Scientist: The target is the flagellar protein FliT from Paraburkholderia phymatum: MANDALTRAYGLTKELESVALQGDWTRAASLVEACSPLFRQLAPEQSAEALDMIREIHRINASVMQRAHASRDELAARQNEAISKIEAARQYQITGIMSARSR

The starting nanobody, numbered sequentially along its chain, is: QVQLQESGGGLVQAGGSLRLSCVASGRTISNAGMVWFRQAPGKERKFVAAIFGKMLAYAESVKGRFTISRDNAKNTVHLQMNSLKPEDTAVYYCHSSYIDDPDSYWGKGTQVTVSS

In silico complex, binder last:
């Protein structure tokens, strides 16, 4: 069937969506790699129903990418907050030492 | 709000058959992407089968043994599972999604146990 690669890609994409919701980005990356060659096998002409499935695959991939970026941004924000607290604590210690020496 | 209820799971010997049902309420499934997933203990949730319009998709491990179908009049999706193997033992989940809804919906799952 001309759509075997497409229906396999759809199945992997649904699994990717589920895995991304669980935050398992290592498994998500493996699923993306498995999906890439299936898209390269697609014929240029597709039925209207197949095009709807392709559009759904792209929508899911975009949603997964947005979730990955949000996860990365949240981690970066926590790291930056921790760095700021460490710097503030270091500066407080420096200021306290300098005040004690001046007294 | 869409609710999904799976049924039809149970204990069956290898080589046997089971038919799972997933009844949806709150919205018609005629335009939905309907998917069966399964999750074995300690394993990731894995894709089993999907129905999207007239297009059917199956995981390679179940092709030829499982058949997904939709009964729009009863707002129900079925998974006919034949030639069951111990490797098919898992909780089976029904999942629905709609193009115009950013949320998707999950059932609570039904246990399938295949003994050798």
């Amino acid at each position: 069937m001309a759509n075997d690669a497409l229906t396999r890609a759809y199945g992997l994409t649904k699994e990717l969506e589920s895995v991304a919701l669980q935050g398992d980005w290592t498994r998500a990356a493996s699923l993306v790699e498995a999906c890439s060659p299936l898209f390269r096998q697609l014929a240029p002409e597709q039925s209207a129903e197949a095009l709807d499935m392709i559009r759904e695959i792209h929508r899911i991939n975009a949603s997964v990418m947005q979730r990955a970026h949000a996860s990365r941004d949240e981690l970066a924000a926590r790291q930056n907050e921790a760095i700021s607290k460490i710097e503030a604590a270091r500066q407080y210690q420096i200021t306290g030492i300098m005040s004690a020496r001046s007294r | 709000q869409v609710q999904l209820q799976e049924s039809g799971g149970g204990l069956v010997q290898a080589g046997g058959s089971l038919r799972l049902s997933c009844v949806a309420s709150g919205r018609t499934i005629s335009n939905a992407g309907m998917v069966w997933f399964r999750q074995a203990p300690g394993k990731e949730r894995k894709f089993v089968a999907a129905i999207f319009g007239k297009m059917l998709a199956y995981a390679e491990s179940v092709k030829g043994r499982f058949t997904i179908s939709r009964d729009n009049a009863k707002n129900t999706v079925h998974l006919q599972m034949n030639s069951l193997k111990p490797e098919d033992t898992a909780v089976y989940y029904c999942h629905s999604s709609y193009i115009d809804d950013p949320d998707s919906y999950w059932g609570k799952g039904t246990q399938v146990t295949v003994s050798s």

All structures and binding effects here are computed, not measured.

What does the mutant G53T/A57K do?

Colleague: In CDR2, binder G53 grazes target E49, and binder A57 rests on target T7. Predicted binding is much weaker, with no reliable pose. Either position may lack room for a larger side chain.

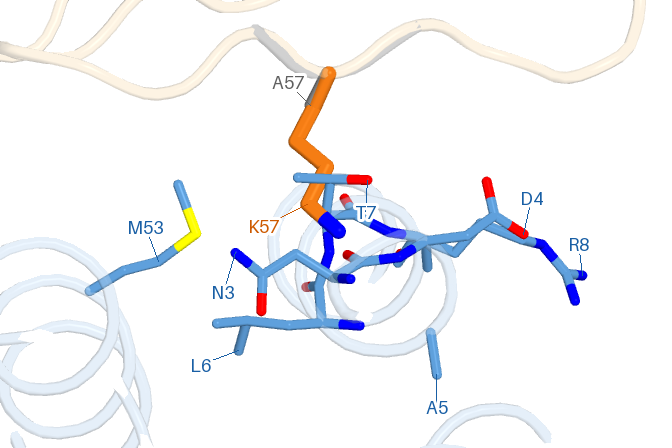
A57K on the starting pose near target T7, with the old side chain gray, the new one orange and target residues blue. Throughout, dashed lines are the polar contacts of just the one model drawn; the text counts only contacts that most of the models share.

Scientist: What about A57L/I99A?

Colleague: This again replaces the alanine on target T7, while binder I99 in CDR3 only brushes target E56 and R59. The predicted effect is strongly negative, and no clear pose emerges. Both mutants enlarge residue 57, which suggests crowding, though neither isolates it.

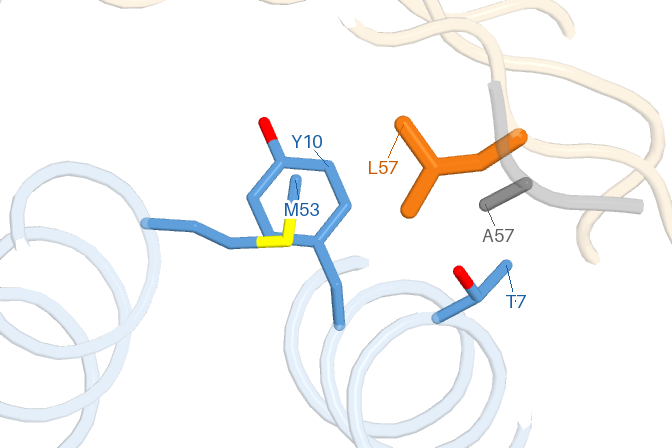
A57L beside target T7, Y10 and M53.

Scientist: And N31D/K54R?

Colleague: Binder N31 has no lasting contact, while K54 lies against target E49 and makes a backbone hydrogen bond to it. Predicted binding is essentially unchanged. Arginine keeps both contacts and the aspartate makes none. The starting design remains the baseline.

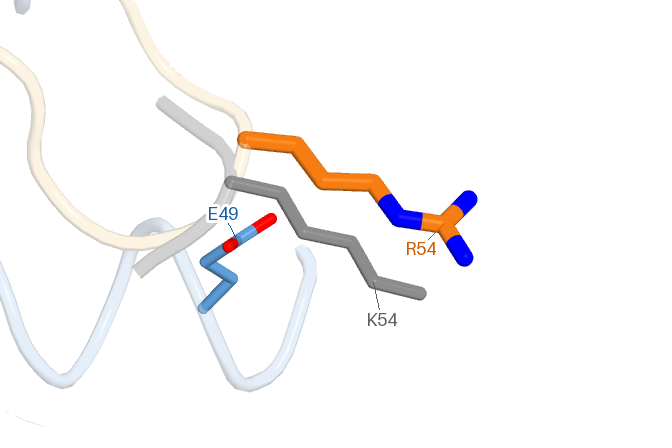
K54R beside target E49.

Scientist: How does G33L/M55D fare?

Colleague: Binder G33 in CDR1 scarcely reaches target Y10, while M55 in CDR2 nestles among target N3, T7, E49, A50 and M53. The pair is predicted to be very harmful, leaving no dependable pose. Aspartate probably suits this partly nonpolar patch poorly, especially beside acidic E49, though the leucine may contribute.

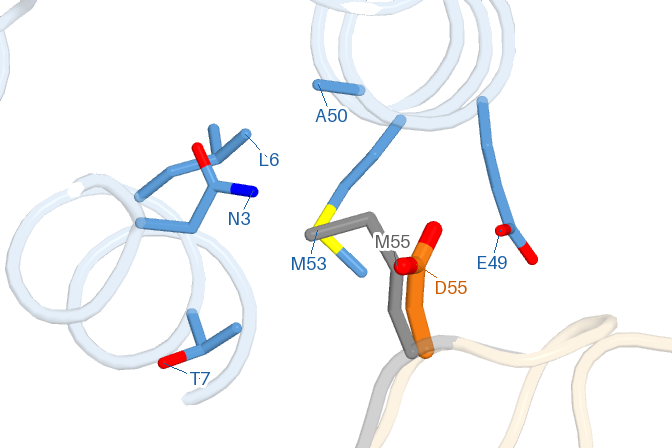
M55D on the starting pose among target N3, T7, E49, A50 and M53.

Scientist: What happens with G33R/K54R?

Colleague: Binder G33 lies just within reach of target Y10, and K54 meets target E49. The modelled interaction gets much stronger, and this becomes the baseline. The pose shifts, with binder R33 forming salt bridges to target D52 and E56, and R54 one to target E49. Binder F47 and A57 gain contact with target Y10, while V35 leaves target K14 and F37 leaves target S18. Since K54R made little difference earlier, the likely driver is R33, whose long, positive side chain can span two carboxylates a helical turn apart.

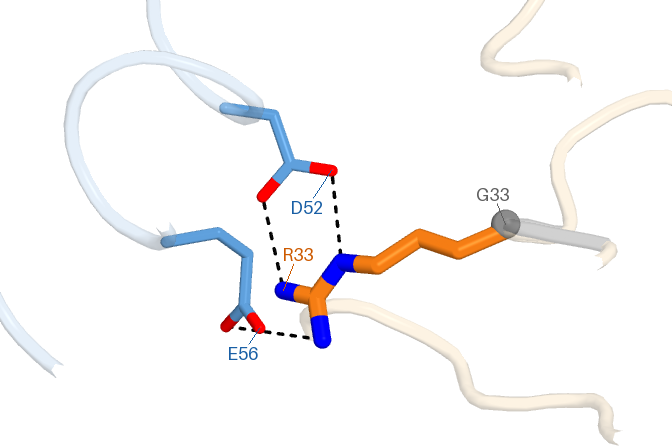
G33R beside target D52 and E56, with the old binder laid onto the new pose.

Scientist: From there, what does F52V/Y58H do?

Colleague: Binder F52 sits against target Y10, D52, M53 and E56, whereas Y58 skims target G11. Predicted binding is greatly reduced. Valine retains only M53, histidine stays marginal, and binder F47 loses target Y10. Valine is probably too short to fill the space the ring occupied.

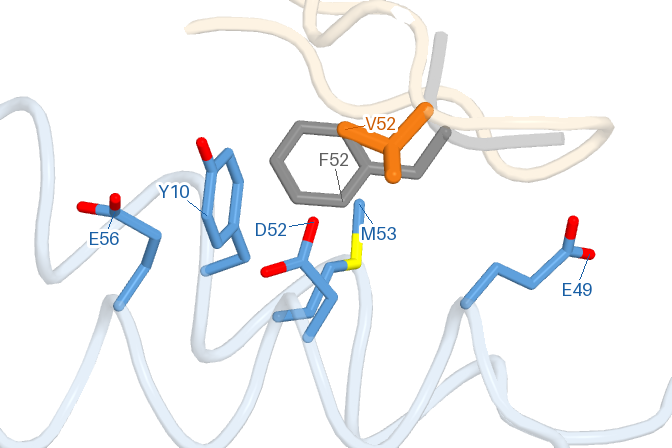
F52V near target Y10, D52, M53 and E56.

Scientist: And R54V/I99M?

Colleague: Binder R54 holds target E49 through a salt bridge and a backbone hydrogen bond, and I99 now leans on target D52. The predicted effect is strongly negative, with the pose uncertain. Losing the charge or putting a branched residue in the loop could be responsible, but I99M cannot be excluded.

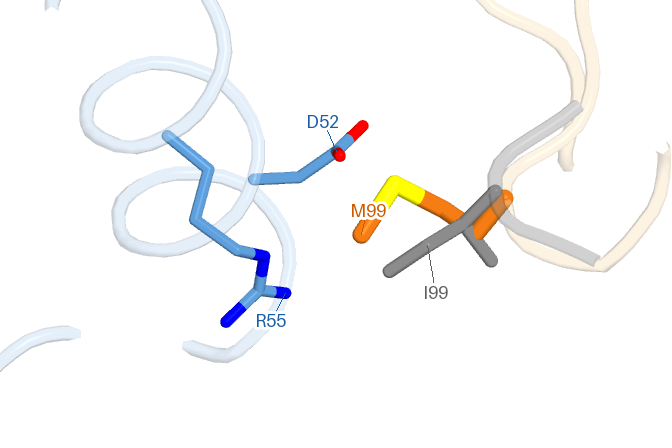
I99M on the baseline pose near target D52 and R55.

Scientist: What about G53R/M55R?

Colleague: Binder G53 grazes target E49, and M55 contacts target N3, L6, T7, E49, A50 and M53. Predicted binding is far weaker, and no trustworthy pose results. Despite the nearby acids, arginine at 55 would probably bury a charge, and at 53 it may crowd the loop.

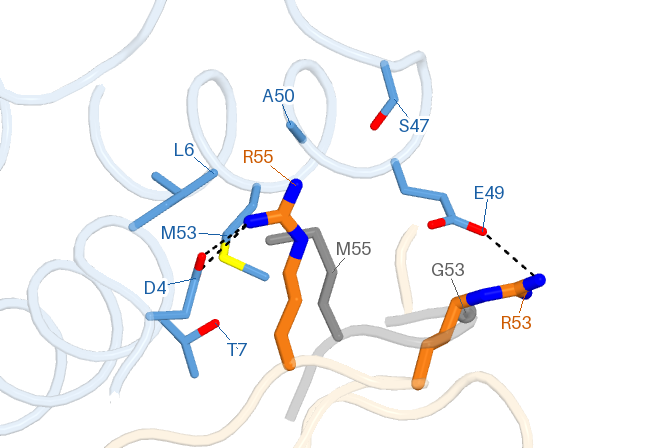
G53R and M55R near target L6, T7, E49 and M53.

Scientist: How does F52M/I99D compare?

Colleague: Both binder residues touch target D52, and F52 also meets target Y10, M53 and E56. The modelled interaction gets much weaker. Methionine keeps all but E56, against which binder R33 also stops packing. Binder D99 puts a negative charge near target D52, so repulsion and looser packing may both matter.

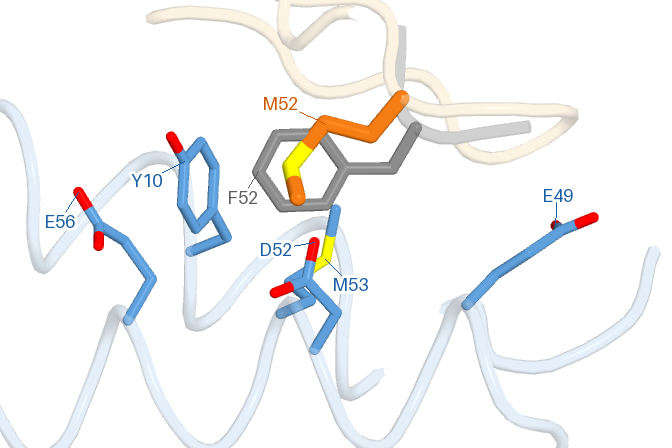
F52M beside target Y10, D52, M53 and E56.

Scientist: What does R54G/M55I do?

Colleague: Binder R54 pairs with target E49, and M55 fills the patch between target T7 and M53. This mutant is predicted to be very harmful, with no settled pose. Glycine cannot form the salt bridge and may loosen the loop, while isoleucine may fit the patch poorly.

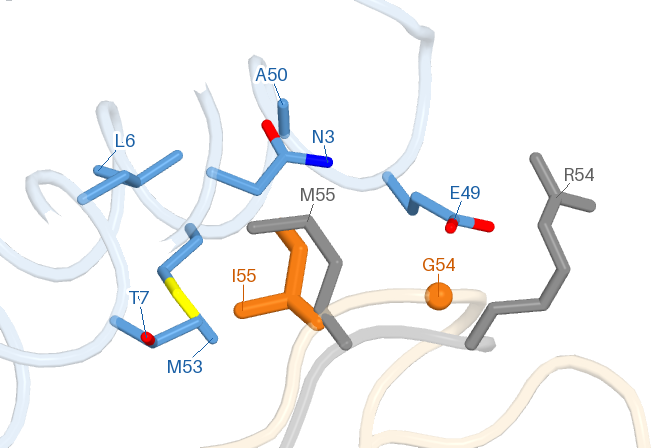
R54G and M55I on the baseline pose near target T7, E49 and M53.

Scientist: And R33I/F52L?

Colleague: Binder R33 bridges target D52 and E56, and F52 touches both, along with target Y10 and M53. Predicted binding is sharply reduced, and the placement is unreliable. The mutant gives up a positive charge and an aromatic ring, and either loss could explain it.

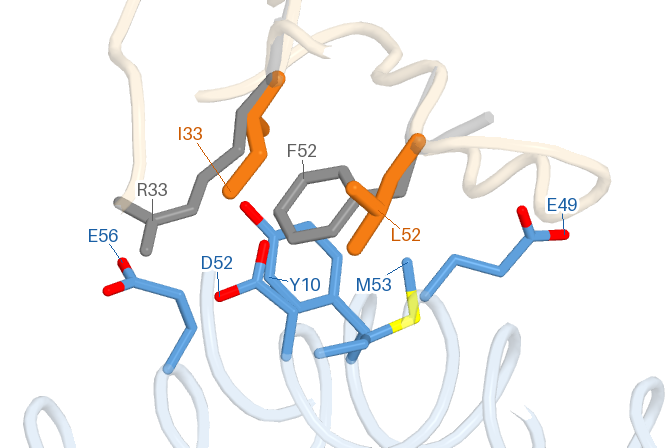
R33I and F52L on the baseline pose near target Y10, D52, M53 and E56.

Scientist: What about G53S/Y58W?

Colleague: Binder G53 and Y58 make only glancing contact, with target E49 and G11 respectively. Predicted binding is weaker. Serine presses against E49, binder R54 loses its backbone hydrogen bond there, and tryptophan adds no contact. Even a small side chain at 53 may disturb the loop, although this pair does not isolate it.

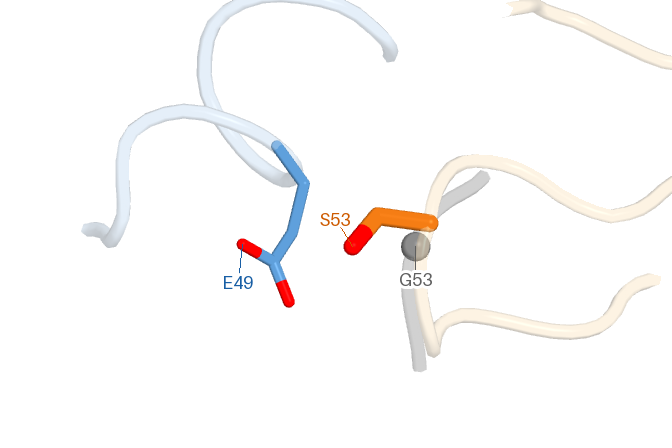
G53S beside target E49.

Scientist: How does R33W/A50Y fare?

Colleague: Binder R33 pairs with target D52 and E56, and binder A50 lies against target Y10. The predicted effect is strongly negative, without a credible pose. Tryptophan cannot replace the salt bridges, and tyrosine may be too bulky for the alanine's place.

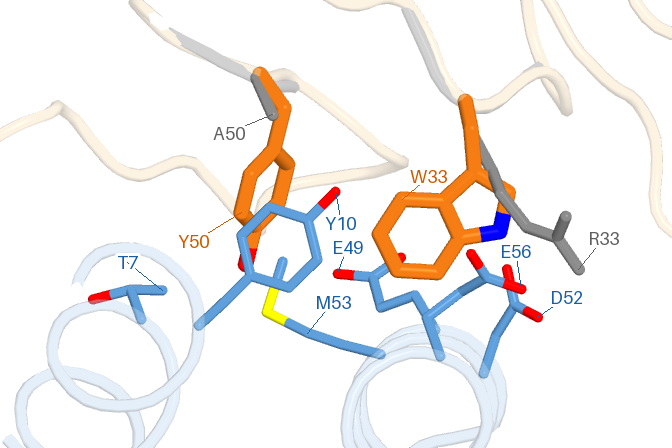
R33W and A50Y on the baseline pose near target Y10, D52 and E56.

Scientist: And R54M/Y58F?

Colleague: Binder R54 engages target E49, while Y58 hardly reaches target G11. The modelled interaction gets much weaker, and the pose is unresolved. Y58F removes only a hydroxyl from a peripheral residue, so the lost charge at 54 is the likelier cause, consistent with the valine and glycine mutants.

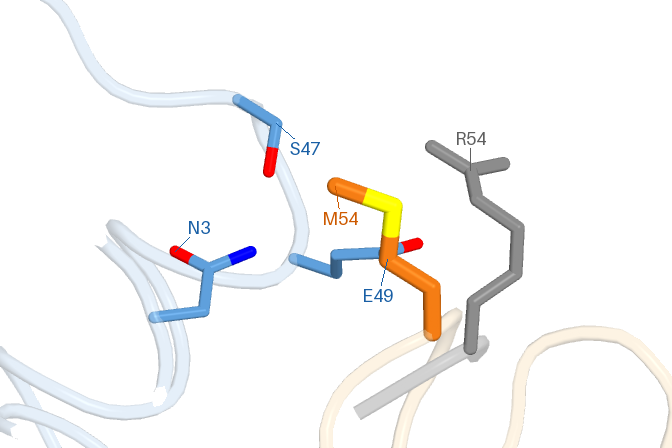
R54M on the baseline pose near target N3, S47 and E49.

Scientist: What happens with R33G/M55I?

Colleague: Binder R33 spans target D52 and E56, and M55 reaches from target N3, L6 and T7 across to E49, A50 and M53. Predicted binding is much weaker. The pose shifts, glycine merely brushes target Y10, and isoleucine keeps only the E49, A50 and M53 side. Binder F47 and A57 lose Y10, and F47 also loses target K14. The missing salt bridges and reduced packing probably both contribute.

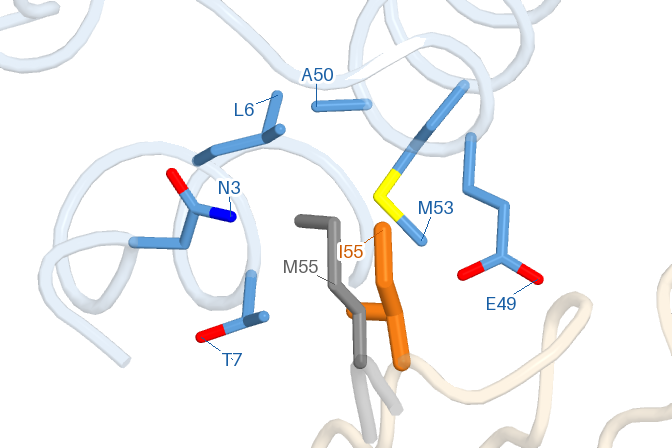
M55I near target N3, L6, T7, E49, A50 and M53.

Scientist: What about L56T/I99S?

Colleague: Binder L56 skims target T7, and I99 rests on target D52. The pair is predicted to be harmless but offers no gain, so the baseline stays. Threonine remains marginal and serine only grazes D52, suggesting that neither position needs a large nonpolar side chain.

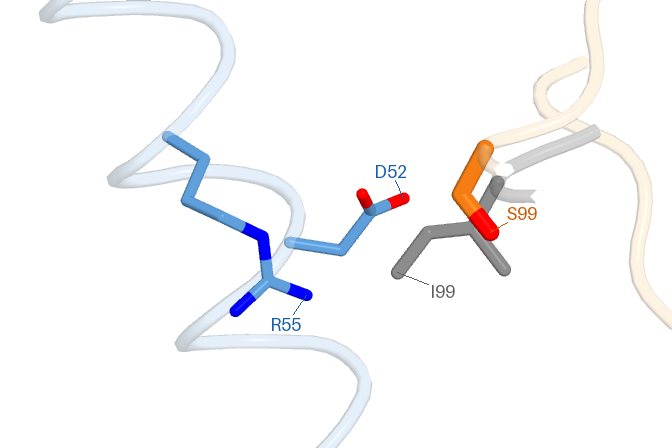
I99S near target D52 and R55.

Scientist: And M55V/L56F?

Colleague: Binder M55 occupies the patch between target T7 and M53, with L56 at the edge of T7. Predicted binding is greatly reduced. Valine reaches only target E49 and M53, phenylalanine gains nothing, and binder R54 loses its backbone hydrogen bond. Like isoleucine, valine branches next to the backbone and seems unable to span the patch.

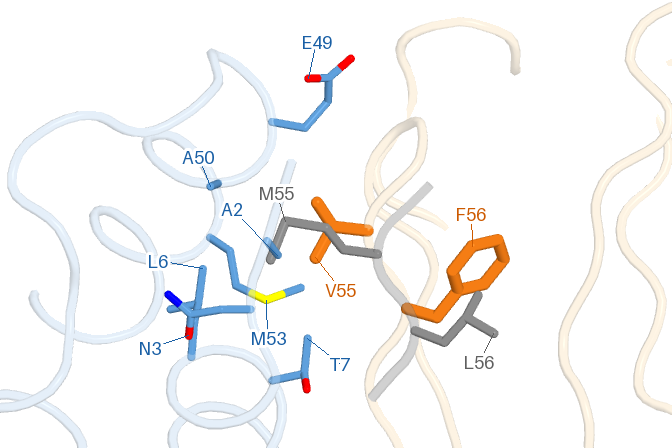
M55V and L56F near target N3, T7, E49 and M53.

Scientist: What does V35S/M55L do?

Colleague: Binder V35 in CDR1 now only brushes target Y10, while M55 contacts target N3, L6, T7, E49, A50 and M53. Predicted binding is improved, making this the baseline. Leucine keeps all those partners except L6, and serine has no lasting contact. Branching farther out may let leucine span the patch where isoleucine and valine do not. Still, binder A50 loses target Y10 and binder R33 nears the like-charged target R55, so the contacts do not explain the gain, and neither edit can take sole credit.

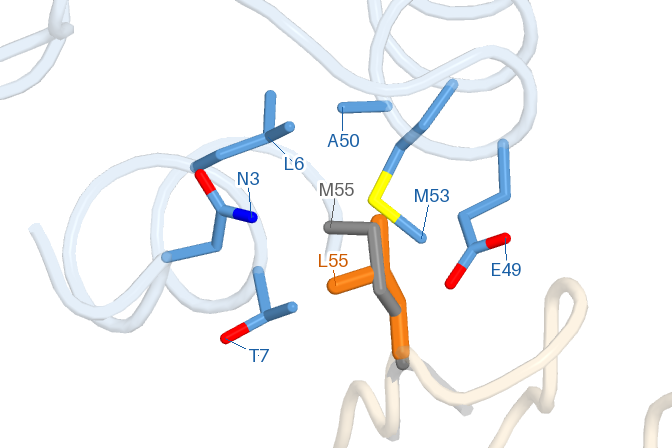
M55L among target N3, L6, T7, E49, A50 and M53.

Scientist: Which design is best overall?

Colleague: It carries G33R/V35S/K54R/M55L, with a confidently modelled interface and predicted binding far stronger than at the start: QVQLQESGGGLVQAGGSLRLSCVASGRTISNARMSWFRQAPGKERKFVAAIFGRLLAYAESVKGRFTISRDNAKNTVHLQMNSLKPEDTAVYYCHSSYIDDPDSYWGKGTQVTVSS

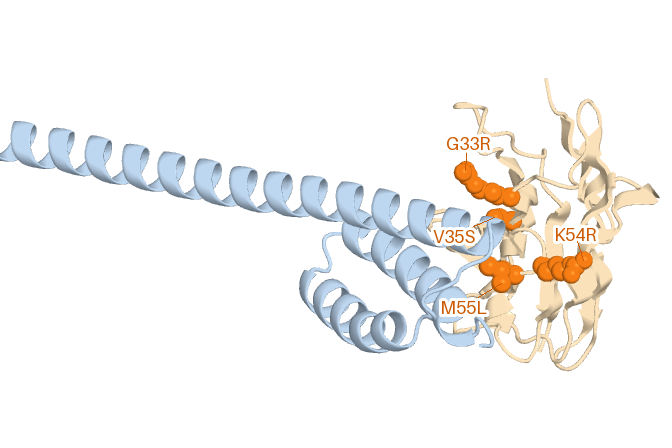
The final complex, with the target pale blue, the binder pale orange and side chains that differ from the start as orange spheres.

Scientist: So what does this target want from a binder?

Colleague: The predictions favor positive side chains facing its acidic helix: arginine at binder 33 for target D52 and E56, and arginine or lysine at 54, with a backbone hydrogen bond to target E49. They also favor nonpolar packing, with phenylalanine at binder 52 against target Y10 and M53, and leucine or methionine at 55 reaching from target T7 to M53. Binder framework residues F37 and F47 add contact with target K14, though neither is varied here.

Paired edits leave individual causes uncertain, but the predictions favor keeping binder 50, 53 and 57 small, while 31, 35, 56 and 99 tolerate some polar replacements. They disfavor removing the charge at binder 33 or 54, losing the ring at 52, putting a charged residue, valine or isoleucine at 55, and placing an acid at 99 beside target D52.